Designing a minibinder against a DUF2795 domain-containing protein

Target, from Knoellia sp. Soil729: MSQDLRPQLDEYLSDRCLPATRDELQALLVQRHAPSRVLWELARLPENRRYSDLDQLYAALEAATAPTLPREPY

Starting binder, 76 residues: SSALELVLALLGDYDYFREYYRIFQRVNPEKFRRFKEELAERGRGDGVEAIIAAVKVLNEMLREMREVPEEILAQQ

A model of the two together, with the target as the first chain:
Amino acid sequence: MSQDLRPQLDEYLSDRCLPATRDELQALLVQRHAPSRVLWELARLPENRRYSDLDQLYAALEAATAPTLPREPY
Amino acid sequence: SSALELVLALLGDYDYFREYYRIFQRVNPEKFRRFKEELAERGRGDGVEAIIAAVKVLNEMLREMREVPEEILAQQ
């Protein structure tokens, strides 16, 4: 599951996009026409953290276990 | 209007995200309206700063959705 996200992020992000916050990275993804799913996976990240390189970003995404969206349970 | 176009681009063709805003609109219509209006206001223009502002509003709305207790979602 997380394997699918990293190749997609690599397509749109590079170390030159950093340092940046979640919101800044999401805006860049919008400008680069990334799929909305990629954008929404970043929404799991804390708002106020700045990421210094892609390895930091990916580690934070792997650590984030909260659901991406509320669900239609049942 | 510009914020609406940004929201649609963020949702893309992914029907799953369209379902989430329908649920939020049903659970808390007044807060949903305020988010929509704020998104339209902050997404005015076409620069990076406008996109960042719209994204901030969208992320706050998503946080509110994720914090709604499951029992409240089931009550509807």

The site on the target has two parts: a helical surface that includes D23, Q26, V30, S36 and W40, and a proline-rich loop from P67 to P73. At the start, binder helices 1 and 4 lie against the helical surface, while helix 2 and the end of helix 4 reach the loop. All structures and binding outcomes here are computed, and none has been tested by experiment. Each variant is made from, and compared with, the best design so far, called the incumbent.

1. Would ordering E19M give us a better binder than we have now? Prediction: no, an equivalent one. In binder helix 2, E19 has no steady contact with the target, whereas methionine reaches target P73. A flexible nonpolar chain is a reasonable partner for a proline ring, but this contact appears to add little. The starting design remains the incumbent.

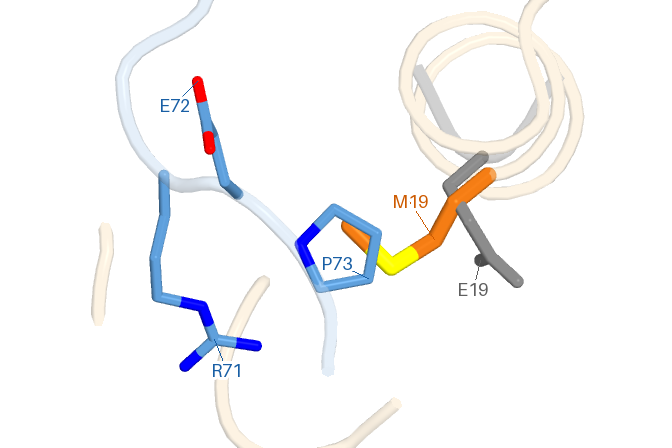
E19M, with the old side chain in gray, the new one in orange, and target R71, E72 and P73 in blue. These views use one predicted model apiece and draw its polar contacts as dashes; the text goes by what most predictions agree on, which may be fewer bonds.

2. True or false: Y20F weakens binding to the target. Prediction: false; binding barely shifts. Binder Y20, in helix 2, rests against target L69 and P70. Phenylalanine, the same ring without the hydroxyl, keeps only the P70 contact. In this background the hydroxyl seems dispensable, but removing it brings no advantage, so Y20 stays.

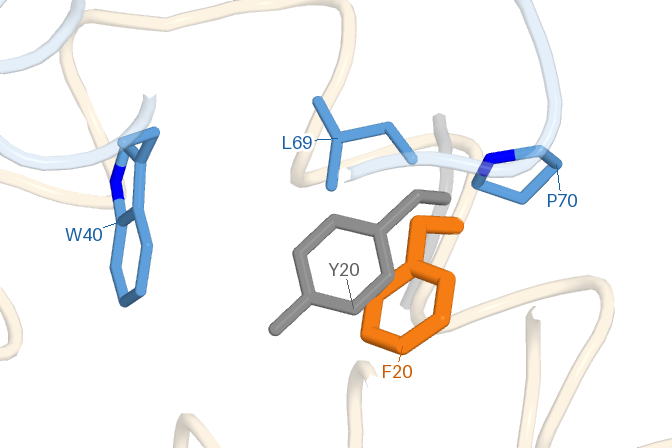
Y20F beside target W40, L69 and P70.

3. Does L4A+L6R+V48R compromise binding relative to the incumbent? Prediction: no, it is an improvement. In binder helix 1, position 4 has no steady target contact before or after, while position 6 trades leucine's packing against target V30 for an arginine hydrogen bond to the V30 backbone. In helix 4, R48 leans on target Q31 as valine did. Elsewhere, binder Y16 gains hydrogen bonds to the backbone of target L69 and R71, although binder L10 and I52 lose some packing. The new hydrogen bonds may explain the gain, but no single mutation can take the credit. All three are carried forward.

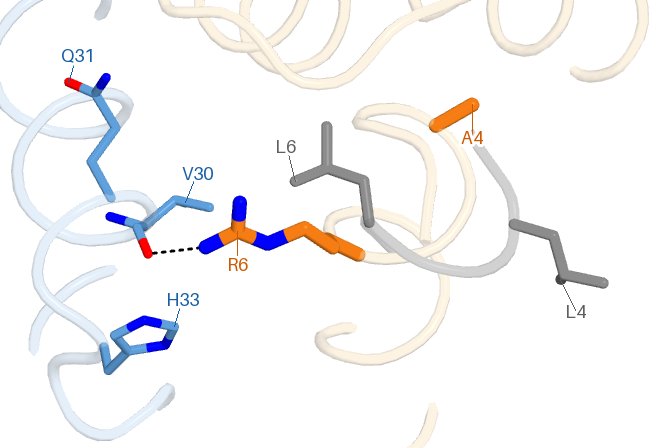
L6R and L4A, shown with target V30, Q31 and H33.

4. Does the L11A+R48D+N59S variant lose affinity for the target? Prediction: yes, a great deal. Binder N59, in helix 4, touches target R22 and hydrogen-bonds to D23 and Q26; the shorter serine keeps only the Q26 bond. Binder D48 merely grazes target Q31, and A11 in helix 1 still meets target W40, though with less nonpolar surface to offer. The binder also shifts on the site, and its R6 loses the bond to target V30. Shortening several interface side chains plausibly loosens the fit, but their shares cannot be separated. The incumbent stands.

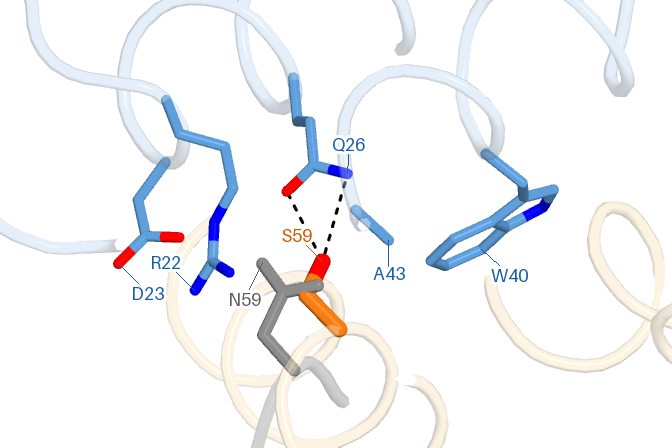
N59S among target R22, D23, Q26, W40 and A43.

5. Would ordering F17L give us a better binder? Prediction: yes, a better one. In helix 2, binder F17 contacts target W40, T68 and L69, and leucine keeps W40 and L69. Meanwhile, binder V7 comes against target W40, and binder L10 gains packing with target V30 and a backbone hydrogen bond to S36. Binder Y16 gives up its bond to target R71. A smaller side chain that is still hydrophobic may let helix 1 settle closer around the tryptophan. F17L joins the incumbent.

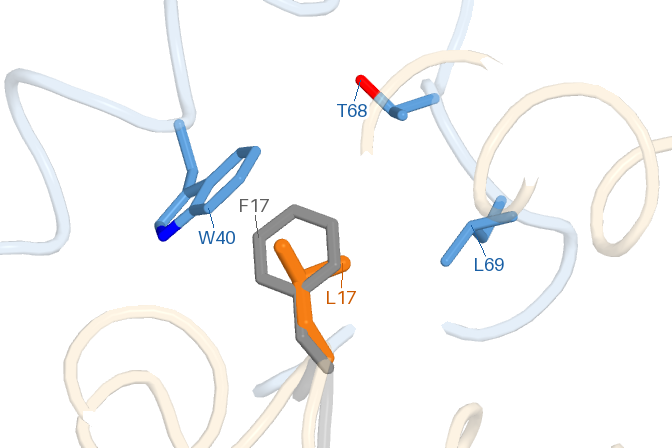
F17L with target W40, T68 and L69.

6. True or false: Y14N makes this a weaker binder. Prediction: true, it becomes weaker. From the loop between binder helices 1 and 2, Y14 lies against target R37 and W40 and hydrogen-bonds to E41. Asparagine only brushes target S36. Binder V7 also loses target W40, and binder Y16 loses target L69. Tyrosine offers a broad ring with a polar tip, and a short amide probably cannot replace either its surface or its reach. Y14 stays.

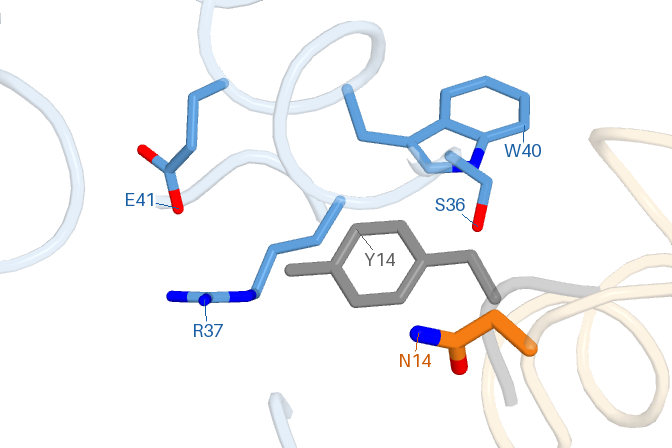
Y14N near target S36, R37, W40 and E41.

7. Does E70K compromise binding relative to the incumbent? Prediction: no, it improves it. In the loop after binder helix 4, E70 scarcely reaches target P70, and lysine has no steady target contact at all, so direct contacts do not explain the result. Elsewhere, binder Y14 gains packing against target E41 and a hydrogen bond to target R71. The charge reversal may act indirectly, through electrostatics or loop position. E70K is carried forward.

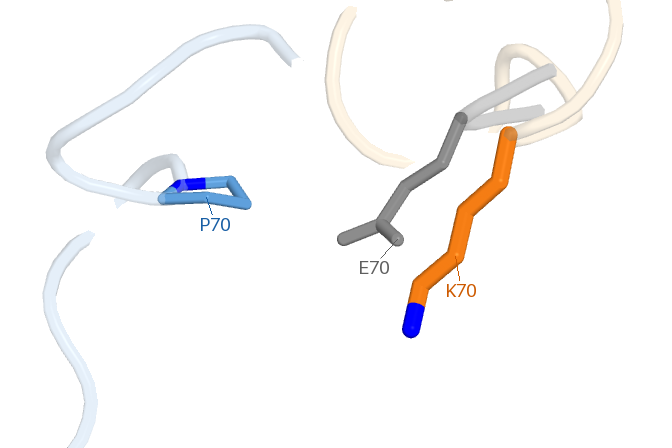
E70K and target P70.

8. Does the Y14N+Y16E+L17P variant lose affinity? Prediction: yes, and the loss is large. Binder N14 holds none of the tyrosine's contacts. In helix 2, binder Y16 lies along target L69 and R71 and bonds to the L69 backbone; glutamate instead forms a salt bridge with target R44. Binder P17 still touches target W40, but proline lacks a backbone NH and may distort the helix, which would fit binder Y20 losing contacts with the target loop. The new salt bridge evidently does not compensate, and the variant is dropped.

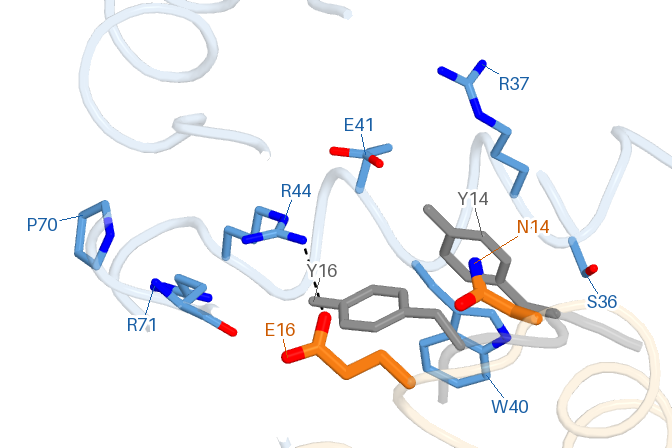
Y14N and Y16E, with target residues including R37, W40, E41, R44 and R71.

9. Would ordering L10V+Y14N+V68T give us a better binder? Prediction: no, a far worse one. In helix 1, binder L10 packs against target V30, S36 and L39, with backbone hydrogen bonds to S36 and W40. Valine touches target S36, L39 and W40 but loses V30 and those bonds. Binder N14 again forfeits the tyrosine's contacts, and binder loop position 68 makes no steady contact either way. Y14N is already unfavorable alone, and L10V plausibly adds to the cost. None of these mutations is kept.

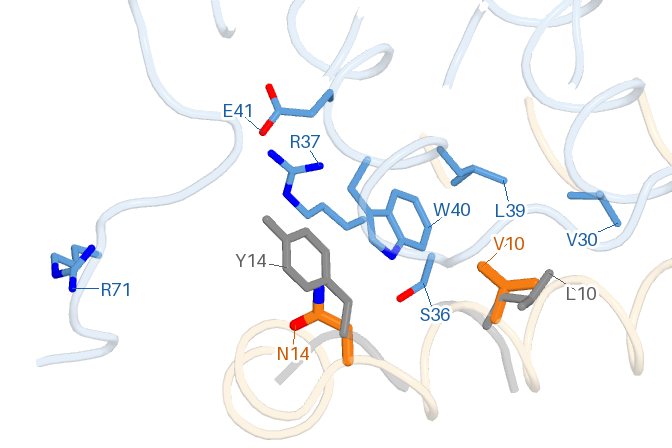
L10V and Y14N, with target residues including V30, S36, L39, W40 and E41.

10. True or false: I23D weakens binding. Prediction: true, it becomes much weaker. Binder I23, in helix 2, sits against target P73. Aspartate instead contacts target Y74 and hydrogen-bonds to its backbone, while binder L11 loses target W40 and binder Y14 loses target E41. A charged group is a poor substitute for a hydrocarbon beside proline, and the distant losses suggest that the disturbance spreads across the interface. I23 stays.

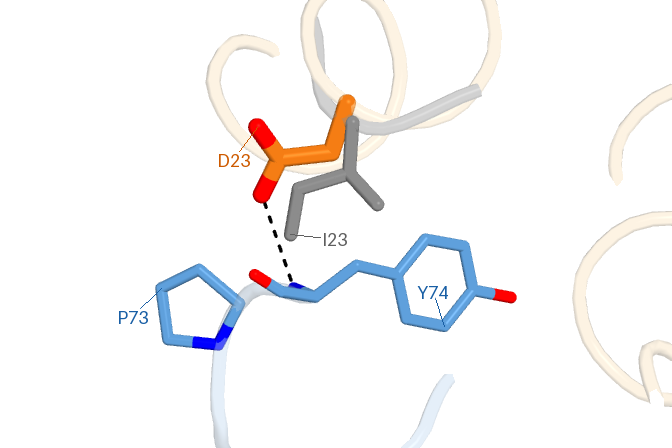
I23D beside target P73 and Y74.

11. Does I23T+I51V+L73I compromise binding relative to the incumbent? Prediction: yes, it does. Binder T23 leaves target P73 and only skims Y74. In helix 4, binder I51 spans target A27, V30 and Q31, whereas valine, one carbon smaller, no longer reaches Q31. Binder loop position 73 loses its faint contact with target P73. Reduced nonpolar coverage is a likely cause, though no mutation is isolated here. The incumbent is unchanged.

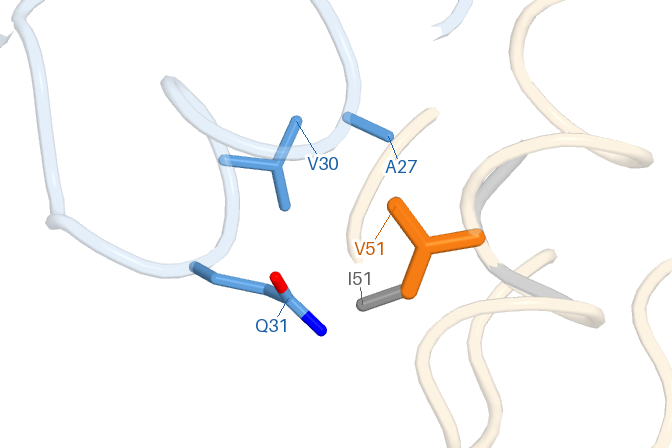
I51V with target A27, V30 and Q31.

12. Does the L10V+Y14N+Y16E variant lose affinity for the target? Prediction: yes, it falls sharply. Binder V10 again lacks leucine's backbone bonds and its contact with target V30. Binder N14 hardly meets target W40, and binder E16 only grazes target L69, P70 and R71. Contacts gained elsewhere, including a bond from binder Y20 to the target R71 backbone, apparently cannot offset losses on both parts of the site. The variant is set aside.

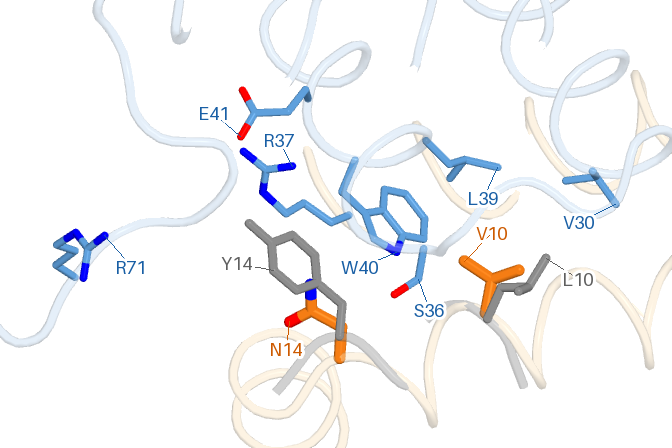
L10V and Y14N, shown with target V30, S36, R37, L39, W40, E41 and R71.

13. Would ordering Y16E alone give us a better binder? Prediction: no, a worse one. Binder Y16 packs along target L69 and R71 and bonds to the L69 backbone, while glutamate finds no steady partner. Nearby, binder Y14 loses its packing with target E41 and its bond to R71. An acid might look attractive near arginine, but this stretch of the target seems to prefer tyrosine's flat ring and ability to donate a hydrogen bond. Y16 stays.

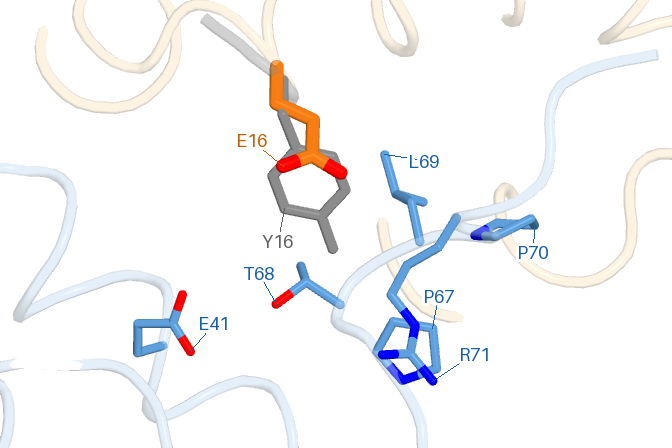
Y16E with target E41 and the target loop from P67 to R71.

14. True or false: R6W makes this a weaker binder. Prediction: false; binding is about the same. Binder R6 hydrogen-bonds to the backbone of target V30, whereas tryptophan lies against V30 and H33. Binder D13 gains a bond to target S36, and binder Y14 loses packing with target E41. The gains and losses appear to balance, and the incumbent keeps R6.

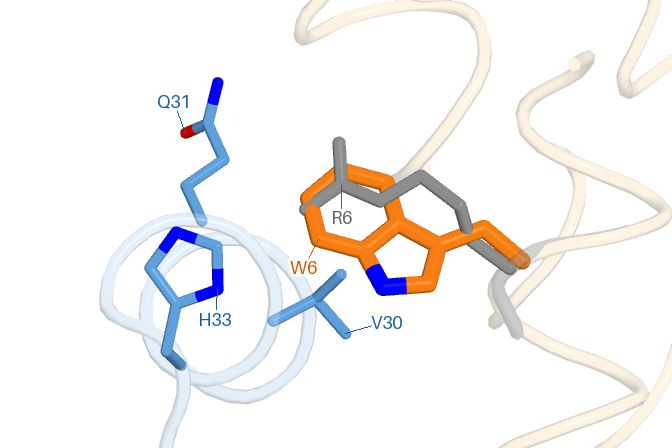
R6W near target V30, Q31 and H33.

15. Does R6Y compromise binding relative to the incumbent? Prediction: no, it matches it. Tyrosine likewise replaces the backbone hydrogen bond with packing against target V30, and binder D13 again engages target S36. Binder position 6 seems able to use either a long polar side chain or an aromatic one. With no clear gain, R6 remains.

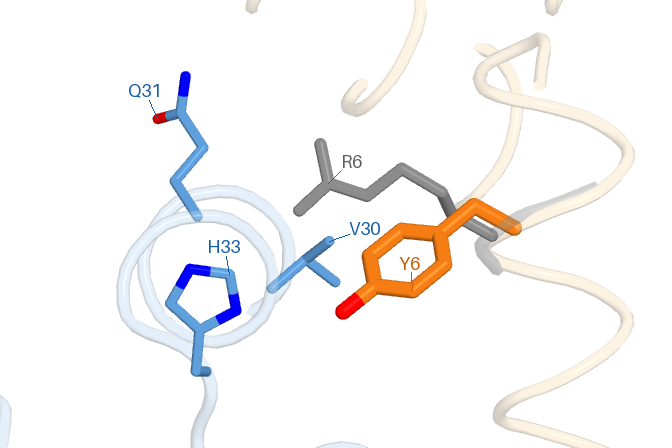
R6Y near target V30, Q31 and H33.

16. Does the Y20F+R48S+L73V variant lose affinity? Prediction: yes, by a wide margin. In this incumbent, binder Y20 contacts target L69, P70 and P73 and hydrogen-bonds to the backbone of P70 and E72. Phenylalanine loses those bonds and P73. Binder S48, like the arginine, has only a marginal contact with target Q31, and binder V73 meets target Y74 where leucine brushed P73. Binder V7 and Y14 also lose target W40 and E41, respectively. The hydroxyl may matter more now that it bonds to the loop, but Y20F alone is neutral in the starting design, so the other mutations may contribute. The incumbent holds.

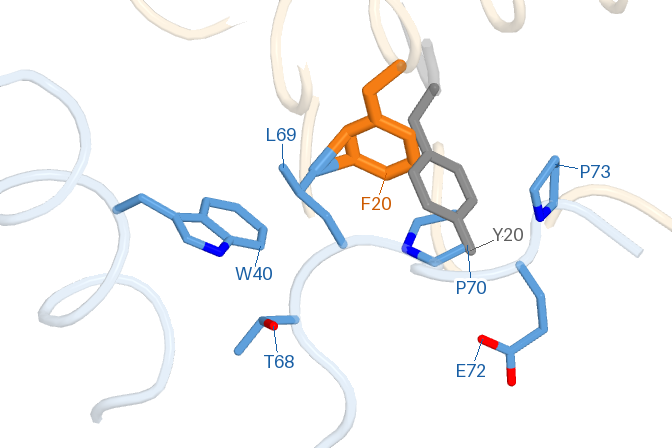
Y20F with target residues including L69, P70, E72 and P73.

17. Would ordering L10V alone give us a better binder? Prediction: no, a worse one. Valine keeps target S36 and L39 but loses V30 and the backbone bond to W40. Binder V7 and L11 also lose target W40, and binder Y14 loses its bond to target E41. Shorter than leucine and branched close to the backbone, valine probably fills this space less well and suits helix 1 less. L10 stays.

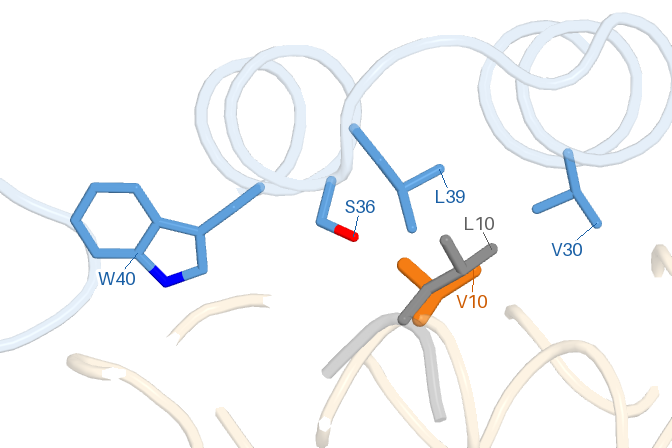
L10V among target V30, S36, L39 and W40.

The best design overall is variant 7, which carries L4A+L6R+F17L+V48R+E70K. It is predicted to bind far better than the start, and its interface is modelled with confidence.

Final binder: SSAAERVLALLGDYDYLREYYRIFQRVNPEKFRRFKEELAERGRGDGREAIIAAVKVLNEMLREMREVPKEILAQQ

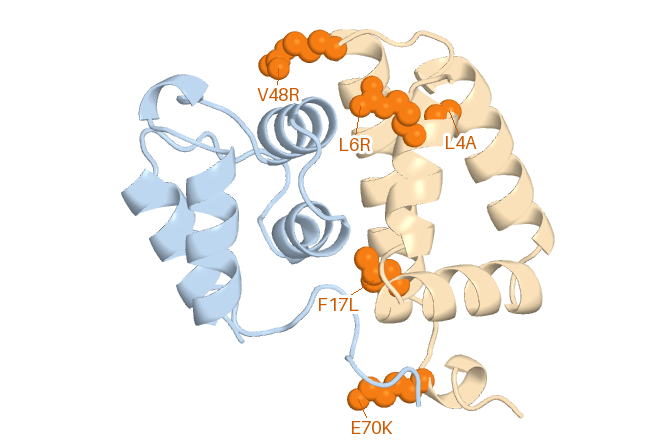
The final complex, with the target in pale blue, the binder in pale orange, and side chains that differ from the start as orange spheres.

So what does this target want from a binder? The predictions favor a nonpolar cluster around target W40, supplied by binder V7, L11, L17, L58 and L62, with L10 alongside. Fit appears to matter more than bulk, since leucine is preferred to phenylalanine at 17 and to valine at 10. They also favor tyrosines at binder 14 and 16, which combine packing with hydrogen bonds, the first at target R37, W40 and E41 and the second along the target loop. Binder Y20 and the hydrophobic I23 cover more of that loop, though the need for the Y20 hydroxyl is unsettled.

On binder helix 4, the favored design keeps nonpolar I51, I52 and V55 against the target helix, with K56 and N59 as polar partners for target D23, although none of these is tested alone. Binder position 6 accepts arginine, tryptophan or tyrosine, and lysine is favored over glutamate at 70 without a direct contact. The predictions argue against acids at binder 16 or 23, asparagine at 14, and shrinking several interface side chains at once, and they give no support to proline within helix 2.